The target is a DUF3791 domain-containing protein from Parabacteroides, and the sequence used may be just one domain of it.

Target sequence: MTLEEKKMEFVVFCIENVAEQLNELPENIYSRLNNLGLIDDLLFDCYEVLHTQSKQHITEDIILALKNREKGEISQ

The site is mostly helical, with a few loop residues, and mixes hydrophobic side chains with polar and charged ones. The binder is a nanobody (VHH) with three binding loops, CDR1 to CDR3.

Starting binder: EVKLVESGGGLVQPGGSLRLSCAASGFIYPGDISGWYRQTPGKQRDLVADITFQGYTFYGDSVKGRFTISRDNTKNTVYLQMNSLKPEDTAVYYCARYQLGFGGASMYWGQGTQVTVSS

Structure prediction before any mutation:
Amino acid sequence: MTLEEKKMEFVVFCIENVAEQLNELPENIYSRLNNLGLIDDLLFDCYEVLHTQSKQHITEDIILALKNREKGEISQ
Amino acid sequence: EVKLVESGGGLVQPGGSLRLSCAASGFIYPGDISGWYRQTPGKQRDLVADITFQGYTFYGDSVKGRFTISRDNTKNTVYLQMNSLKPEDTAVYYCARYQLGFGGASMYWGQGTQVTVSS
């Protein structure tokens, strides 16, 4: 399997897990991530760091990144 | 543990420029997203710009074309070049960094630096 194919599988894995945790449709999660550039910036570009981490940590990282870019809101 | 120290804030006239720096100490993981946020009195803290470890950038709509975020990984430092400054850019600017792979527990903040754009 090529690196590109591994990255695409990882993207699907991430979208499904975020959708499950947020109780939302995967296509809505994809659209939100993609509109904010996070498919490329986070899932593709940071694949080497993320793909070896636990499902829970990956999912929480994605949700935090999404929250930060959607609203710019930061909690302490 | 990461400590972030901002510098470069100050008073500047409209149309002027400032360069903010955010030096980080501690161990650096090769997967972080670092950025600048700003807050005005009575408003929420807003994302100004962020940058991945590999250099991929994102900008808030109000600063596109005027601000440039960059990083020097050999100095563990992130910069915000602010050009064509406007009075509405007046705010406390905070640098922030989160380490990927650790969830929300890896979010770190600086103490903030004041930027004032006024005649």

Residues are numbered sequentially along each chain, not by an antibody scheme. Each variant is built on and compared with the baseline, the best design so far. All structures and outcomes here are computed predictions, with no experimental test behind them.

## Variant 1: Ala105

Changing alanine 105 to serine in the binder's CDR3 is predicted to weaken binding. Neither this variant nor the starting design can be placed reliably on the target, so contacts offer no explanation.

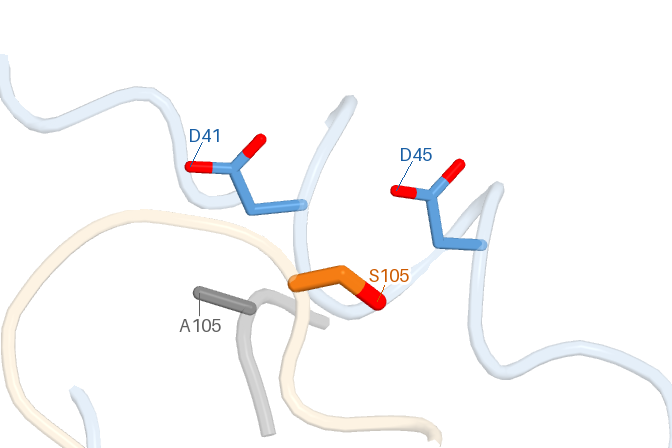
Alanine 105 (gray) to serine (orange) with target Asp41 and Asp45 (blue), the old binder overlaid on the new pose. The close-ups each come from a single predicted structure, whose polar contacts are dashed; a bond that most other predictions lack is treated as absent in the text.

## Variant 2: Met107

Methionine 107 to glutamine, also in CDR3, is predicted to strengthen binding. The binder now has a defined pose, with Gln107 grazing target Leu64, though so light a contact hardly explains the gain. This becomes the baseline.

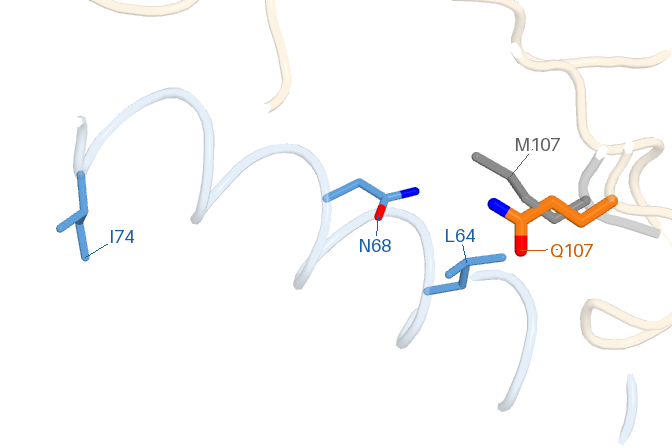
Methionine 107 to glutamine, with target Leu64, Asn68 and Ile74.

## Variant 3: Phe102

Phenylalanine 102 to proline is predicted to diminish binding sharply. In CDR3, Phe102 only brushes target His57 and Asp61, yet with proline the pose becomes uncertain. Proline may restrict a backbone that hydrogen-bonds to the target on either side of this position.

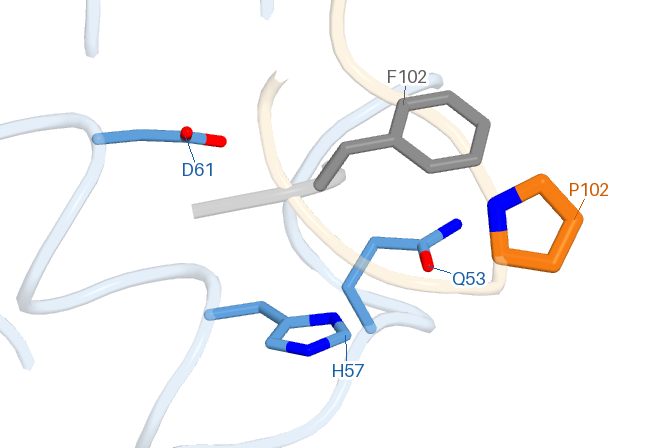
Phenylalanine 102 to proline, overlaid on the baseline pose, with target Gln53, His57 and Asp61.

## Variant 4: Phe58 and Ala105

Together, phenylalanine 58 to tyrosine and alanine 105 to serine are predicted to weaken binding. Phe58 in CDR2 rests against target Leu36, Arg69 and Glu73, while binder Ala105 has no consistent partner. The variant docks ambiguously, and the two effects cannot be separated.

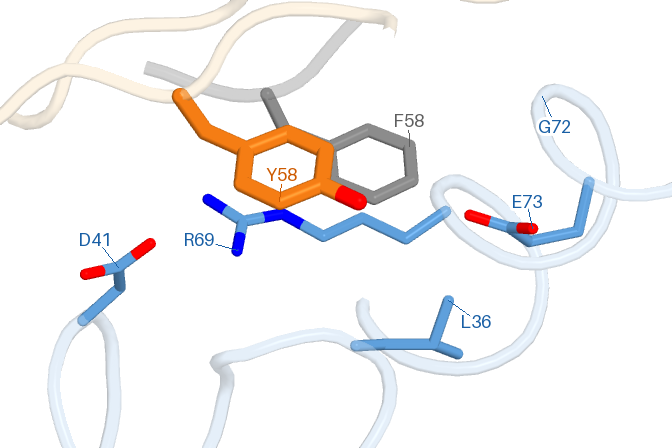
Phenylalanine 58 to tyrosine, with target Leu36, Arg69 and Glu73.

## Variant 5: Thr52

In CDR2, threonine 52 to arginine is predicted to weaken binding greatly. Thr52 lies against target Asp41, and arginine leaves no dependable pose. Its charge should suit an aspartate, so its length may be the problem.

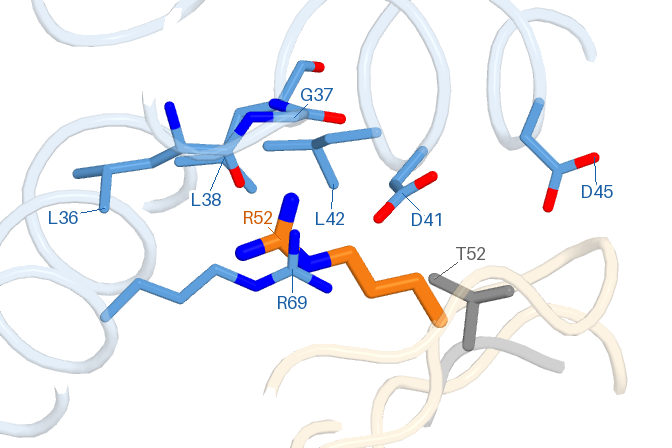
Threonine 52 to arginine, overlaid on the baseline pose, with target Asp41, Leu42, Asp45 and Arg69.

## Variant 6: Thr57 and Gln99

Pairing threonine 57 to asparagine in CDR2 with glutamine 99 to aspartate in CDR3 is predicted to diminish binding. The original residues skim target Asp41 and Asp61, respectively, and the variant's placement is unclear. Repulsion between the new aspartate and target Asp61 is possible, but neither change is tested alone.

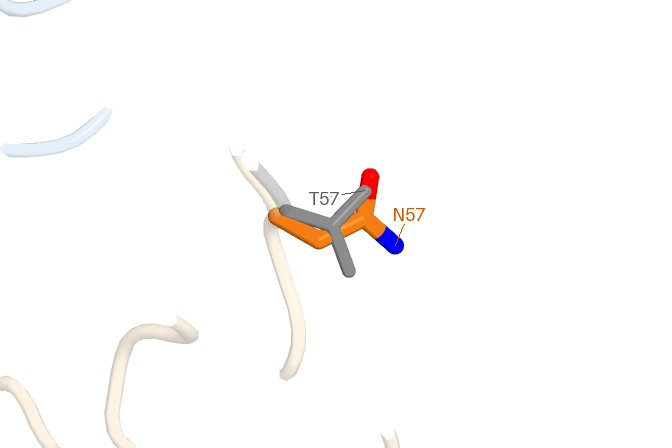
Threonine 57 to asparagine, with no target residue near enough to draw.

## Variant 7: Phe102 and Gly103

Phenylalanine 102 to arginine with glycine 103 to alanine is predicted to weaken binding severely. Binder Phe102 lightly touches target His57 and Asp61, and the Gly103 backbone hydrogen-bonds to that aspartate. The variant finds no settled pose, perhaps because either change reshapes CDR3.

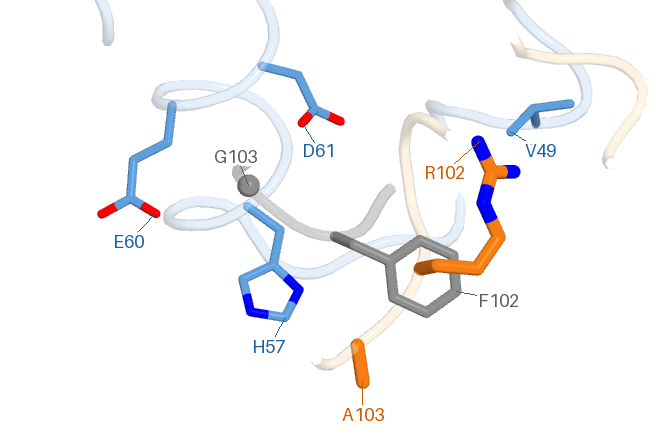
Phenylalanine 102 to arginine and glycine 103 to alanine, overlaid on the baseline pose, with target His57, Glu60 and Asp61.

## Variant 8: Gly101

Changing glycine 101 to serine is predicted to diminish binding greatly. This CDR3 glycine hydrogen-bonds through its backbone to target His57 and Asp61; with serine, the docking is unresolved. The loop may need glycine's small size or unusual backbone angles to approach so closely.

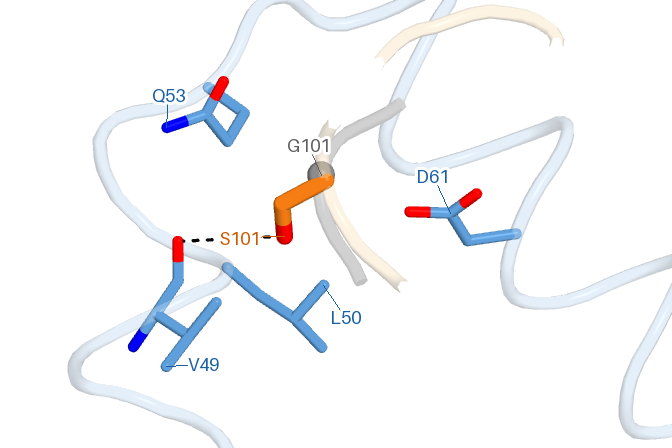
Glycine 101 to serine, with target Val49, Leu50, Gln53 and Asp61.

## Variant 9: Gly101 and Gly103

Combined, glycine 101 to threonine and glycine 103 to leucine are predicted to weaken binding sharply. Both binder glycines make backbone hydrogen bonds to target Asp61, and no reliable pose survives their replacement. Crowding would fit the serine result, though each change's share is unknown.

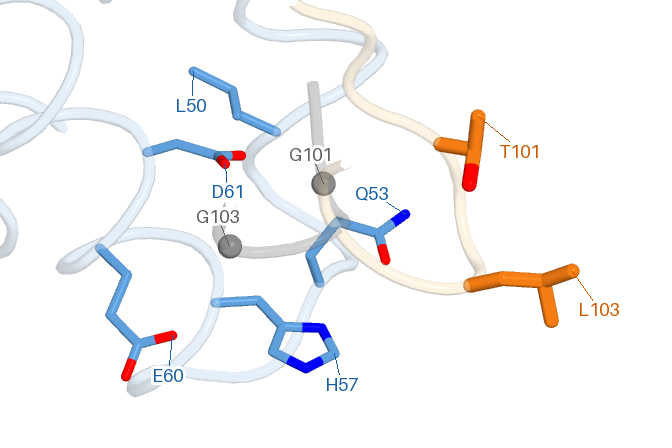
Glycine 101 to threonine and glycine 103 to leucine, overlaid on the baseline pose, with target His57, Glu60 and Asp61.

## Variant 10: Gln54 and Tyr98

Glutamine 54 to lysine in CDR2, with tyrosine 98 to leucine in CDR3, is predicted to boost binding greatly. Like the glutamine, Lys54 lies against target Asp45 and hydrogen-bonds to its backbone. Leu98 keeps the tyrosine's packing against target Leu64 and Ala65. Elsewhere, binder Gln107 gains a hydrogen bond to target Asn68, and binder Phe58 loses contact with target Glu73.

Lysine may suit the acidic surroundings, and leucine may fit the hydrophobic patch better, but neither can be credited alone. Both enter the baseline.

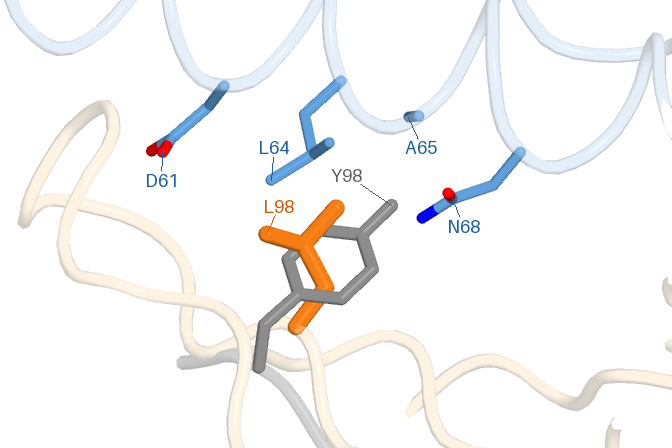
Tyrosine 98 to leucine, with target Asp61, Leu64, Ala65 and Asn68.

## Variant 11: Asp50 and Thr52

Within CDR2, aspartate 50 to glycine and threonine 52 to asparagine are predicted to diminish binding severely. Asp50 forms a salt bridge with target Arg69, and Thr52 meets target Asp41. The variant has no clear pose. Glycine cannot make the bridge, although asparagine may also contribute to the loss.

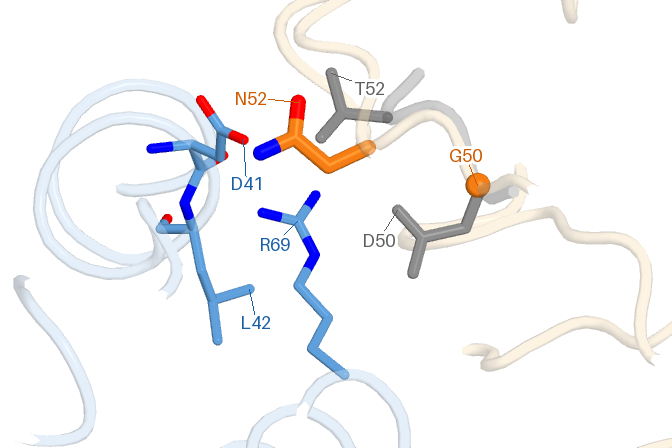
Aspartate 50 to glycine and threonine 52 to asparagine, overlaid on the baseline pose, with target Asp41, Leu42 and Arg69.

## Variant 12: Leu100

Leucine 100 to methionine is predicted to weaken binding greatly. This CDR3 leucine nestles among target Leu42, Cys46, Leu50 and Asp61, whereas methionine leaves the binder's position in doubt. Both are hydrophobic, which suggests that side-chain shape matters here.

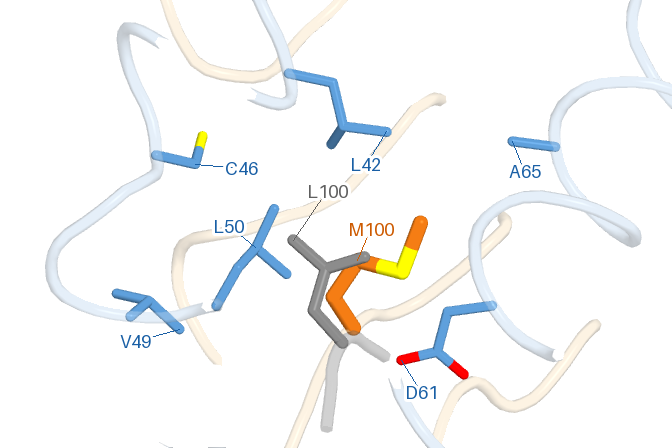
Leucine 100 to methionine, with target Leu42, Cys46, Leu50 and Asp61.

## Variant 13: Phe58

On its own, phenylalanine 58 to tyrosine is predicted to diminish binding sharply. The ring still meets target Leu36 and Arg69, but binder framework Tyr37 loses its hydrogen bond to target Asn68. The added hydroxyl may nudge the binder, though the contacts only partly explain so large a drop.

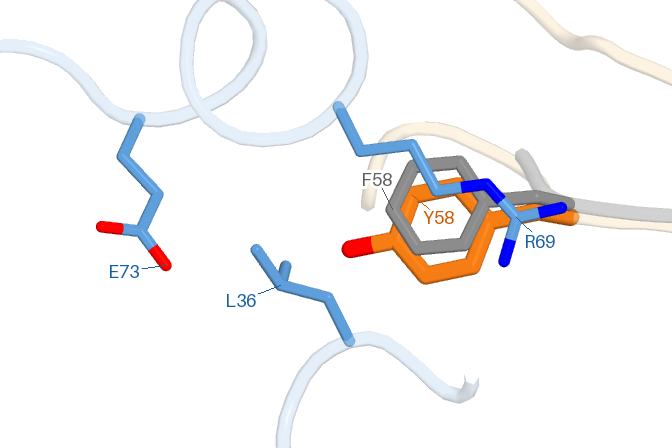
Phenylalanine 58 to tyrosine, with target Leu36, Arg69 and Glu73.

## Variant 14: Leu98 and Gly103

Leucine 98 to tryptophan plus glycine 103 to leucine is predicted to weaken binding severely. Binder Leu98 covers target Leu64 and Ala65, while the Gly103 backbone bonds to target Asp61. The variant cannot be placed with confidence, and added bulk at either position could be responsible.

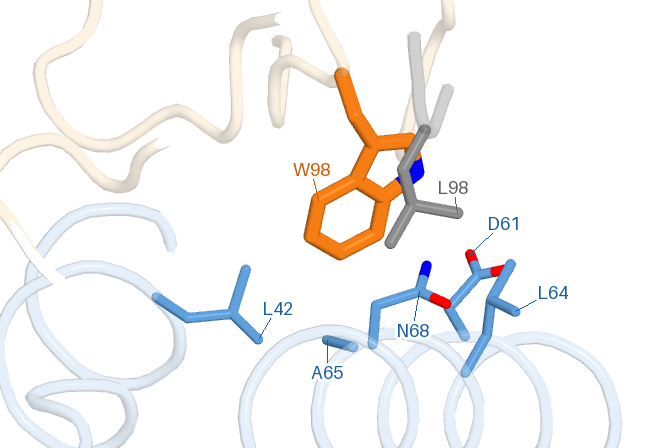
Leucine 98 to tryptophan, with target Leu64, Ala65 and Asn68.

## Variant 15: Thr52 and Leu100

Changing threonine 52 to arginine and leucine 100 to asparagine is predicted to diminish binding greatly. The binder adopts a different pose. Its residue 52 leaves target Asp41 to hydrogen-bond with target Gln53 and His57 and form a salt bridge with target Asp61. Binder Asn100 trades leucine's packing for a hydrogen bond to that aspartate's backbone. The new polar contacts apparently cannot make up for the old fit.

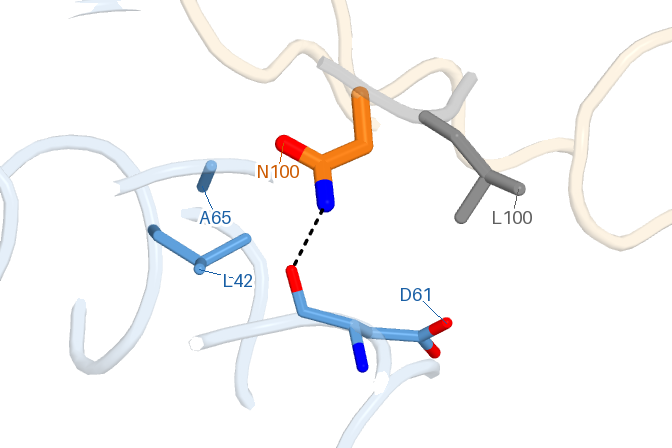
Leucine 100 to asparagine, the old binder overlaid on the new pose, with target Leu42, Asp61 and Ala65.

## Variant 16: Tyr56

In CDR2, tyrosine 56 to lysine is predicted to strengthen binding greatly. Where tyrosine only leans on target Asp45, lysine forms a salt bridge with it and also lies against target Asp41. A flexible, positive side chain probably complements this acidic pair better than a neutral ring. The change joins the baseline.

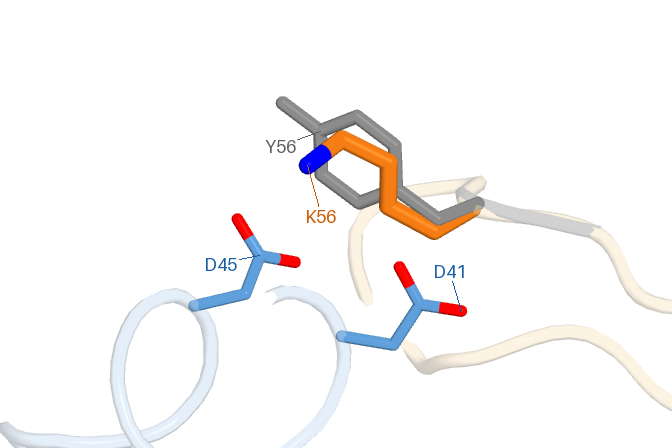
Tyrosine 56 to lysine, with target Asp41 and Asp45.

## Variant 17: Leu100 and Gln107

Together, leucine 100 to valine and glutamine 107 to tyrosine are predicted to weaken binding sharply. Binder Leu100 reaches target Leu42, Cys46 and Leu50, while binder Gln107 rests on target Leu64 and hydrogen-bonds to target Asn68. The new pose is uncertain. Valine may be too short, tyrosine too bulky, or both.

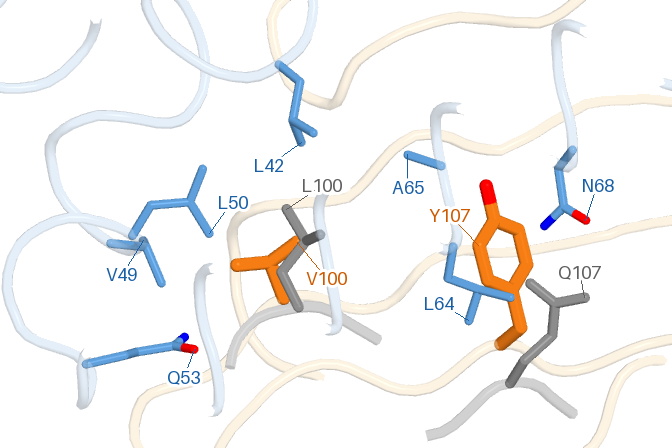
Leucine 100 to valine and glutamine 107 to tyrosine, with target Leu42, Leu50, Leu64 and Asn68.

## Variant 18: Leu100

Leucine 100 to phenylalanine is predicted to diminish binding. The ring keeps target Leu42, Cys46 and Leu50 but exchanges target Asp61 for Val49. The backbone of binder Gly101 switches from target Asp61 to Gln53, and binder Ala105 picks up that aspartate. Binder Tyr37 loses its bond to target Asn68, and binder Asp50 its packing against target Arg69. The larger ring seems to fit at the cost of shifting other contacts.

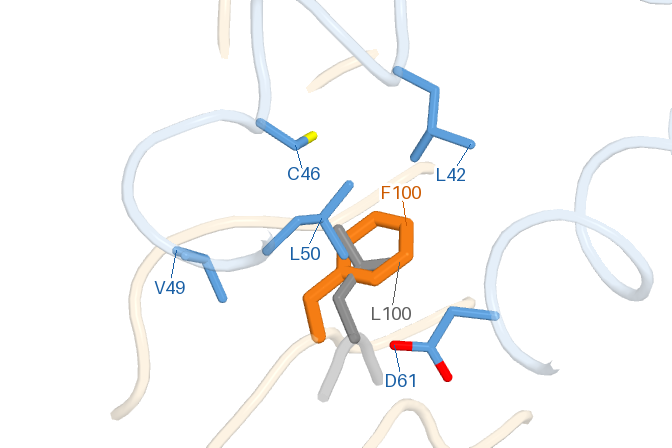
Leucine 100 to phenylalanine, with target Leu42, Cys46, Val49, Leu50 and Asp61.

## The resulting design

The best design is variant 16, which carries glutamine 54 to lysine, tyrosine 56 to lysine, tyrosine 98 to leucine and methionine 107 to glutamine. Together these are predicted to strengthen binding greatly over the start, and the interface is modelled with confidence.

Final binder: EVKLVESGGGLVQPGGSLRLSCAASGFIYPGDISGWYRQTPGKQRDLVADITFKGKTFYGDSVKGRFTISRDNTKNTVYLQMNSLKPEDTAVYYCARLQLGFGGASQYWGQGTQVTVSS

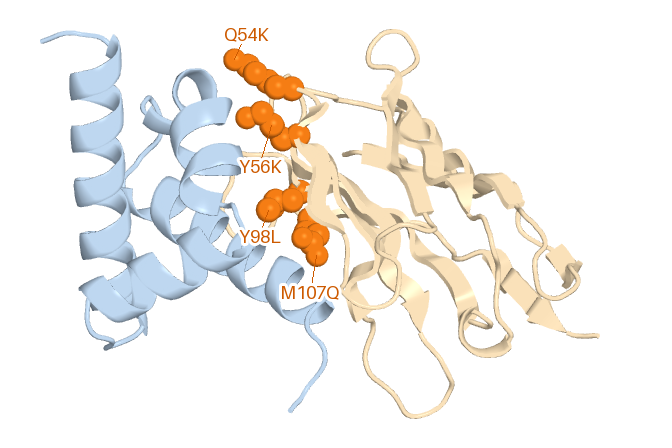
The final complex, with the target pale blue, the binder pale orange and side chains that differ from the start as orange spheres.

In CDR3, the predictions favor leucine at 100 against target Leu42, Cys46 and Leu50, and glutamine at 107 to reach target Asn68. Leucine at 98 covers target Leu64 and Ala65. Glycine is favored at 101, where the backbone bonds to target Asp61, while binder Gly104 does likewise with target Glu60.

In CDR2, they favor complementary charges: lysine at 56 facing target Asp45, possibly helped by lysine at 54, and aspartate at 50 facing target Arg69. A compact threonine suits 52, and phenylalanine suits 58. The binder's framework also takes part, with its Tyr37 bonding to target Asn68, its Leu47 to target Lys71, and its own Asp61 to target Gly72 and Ile74.

The predictions argue against proline at binder position 102, arginine at 52, tyrosine at 58, larger residues at 101 and perhaps 103, and even the hydrophobic substitutes tried for Leu100.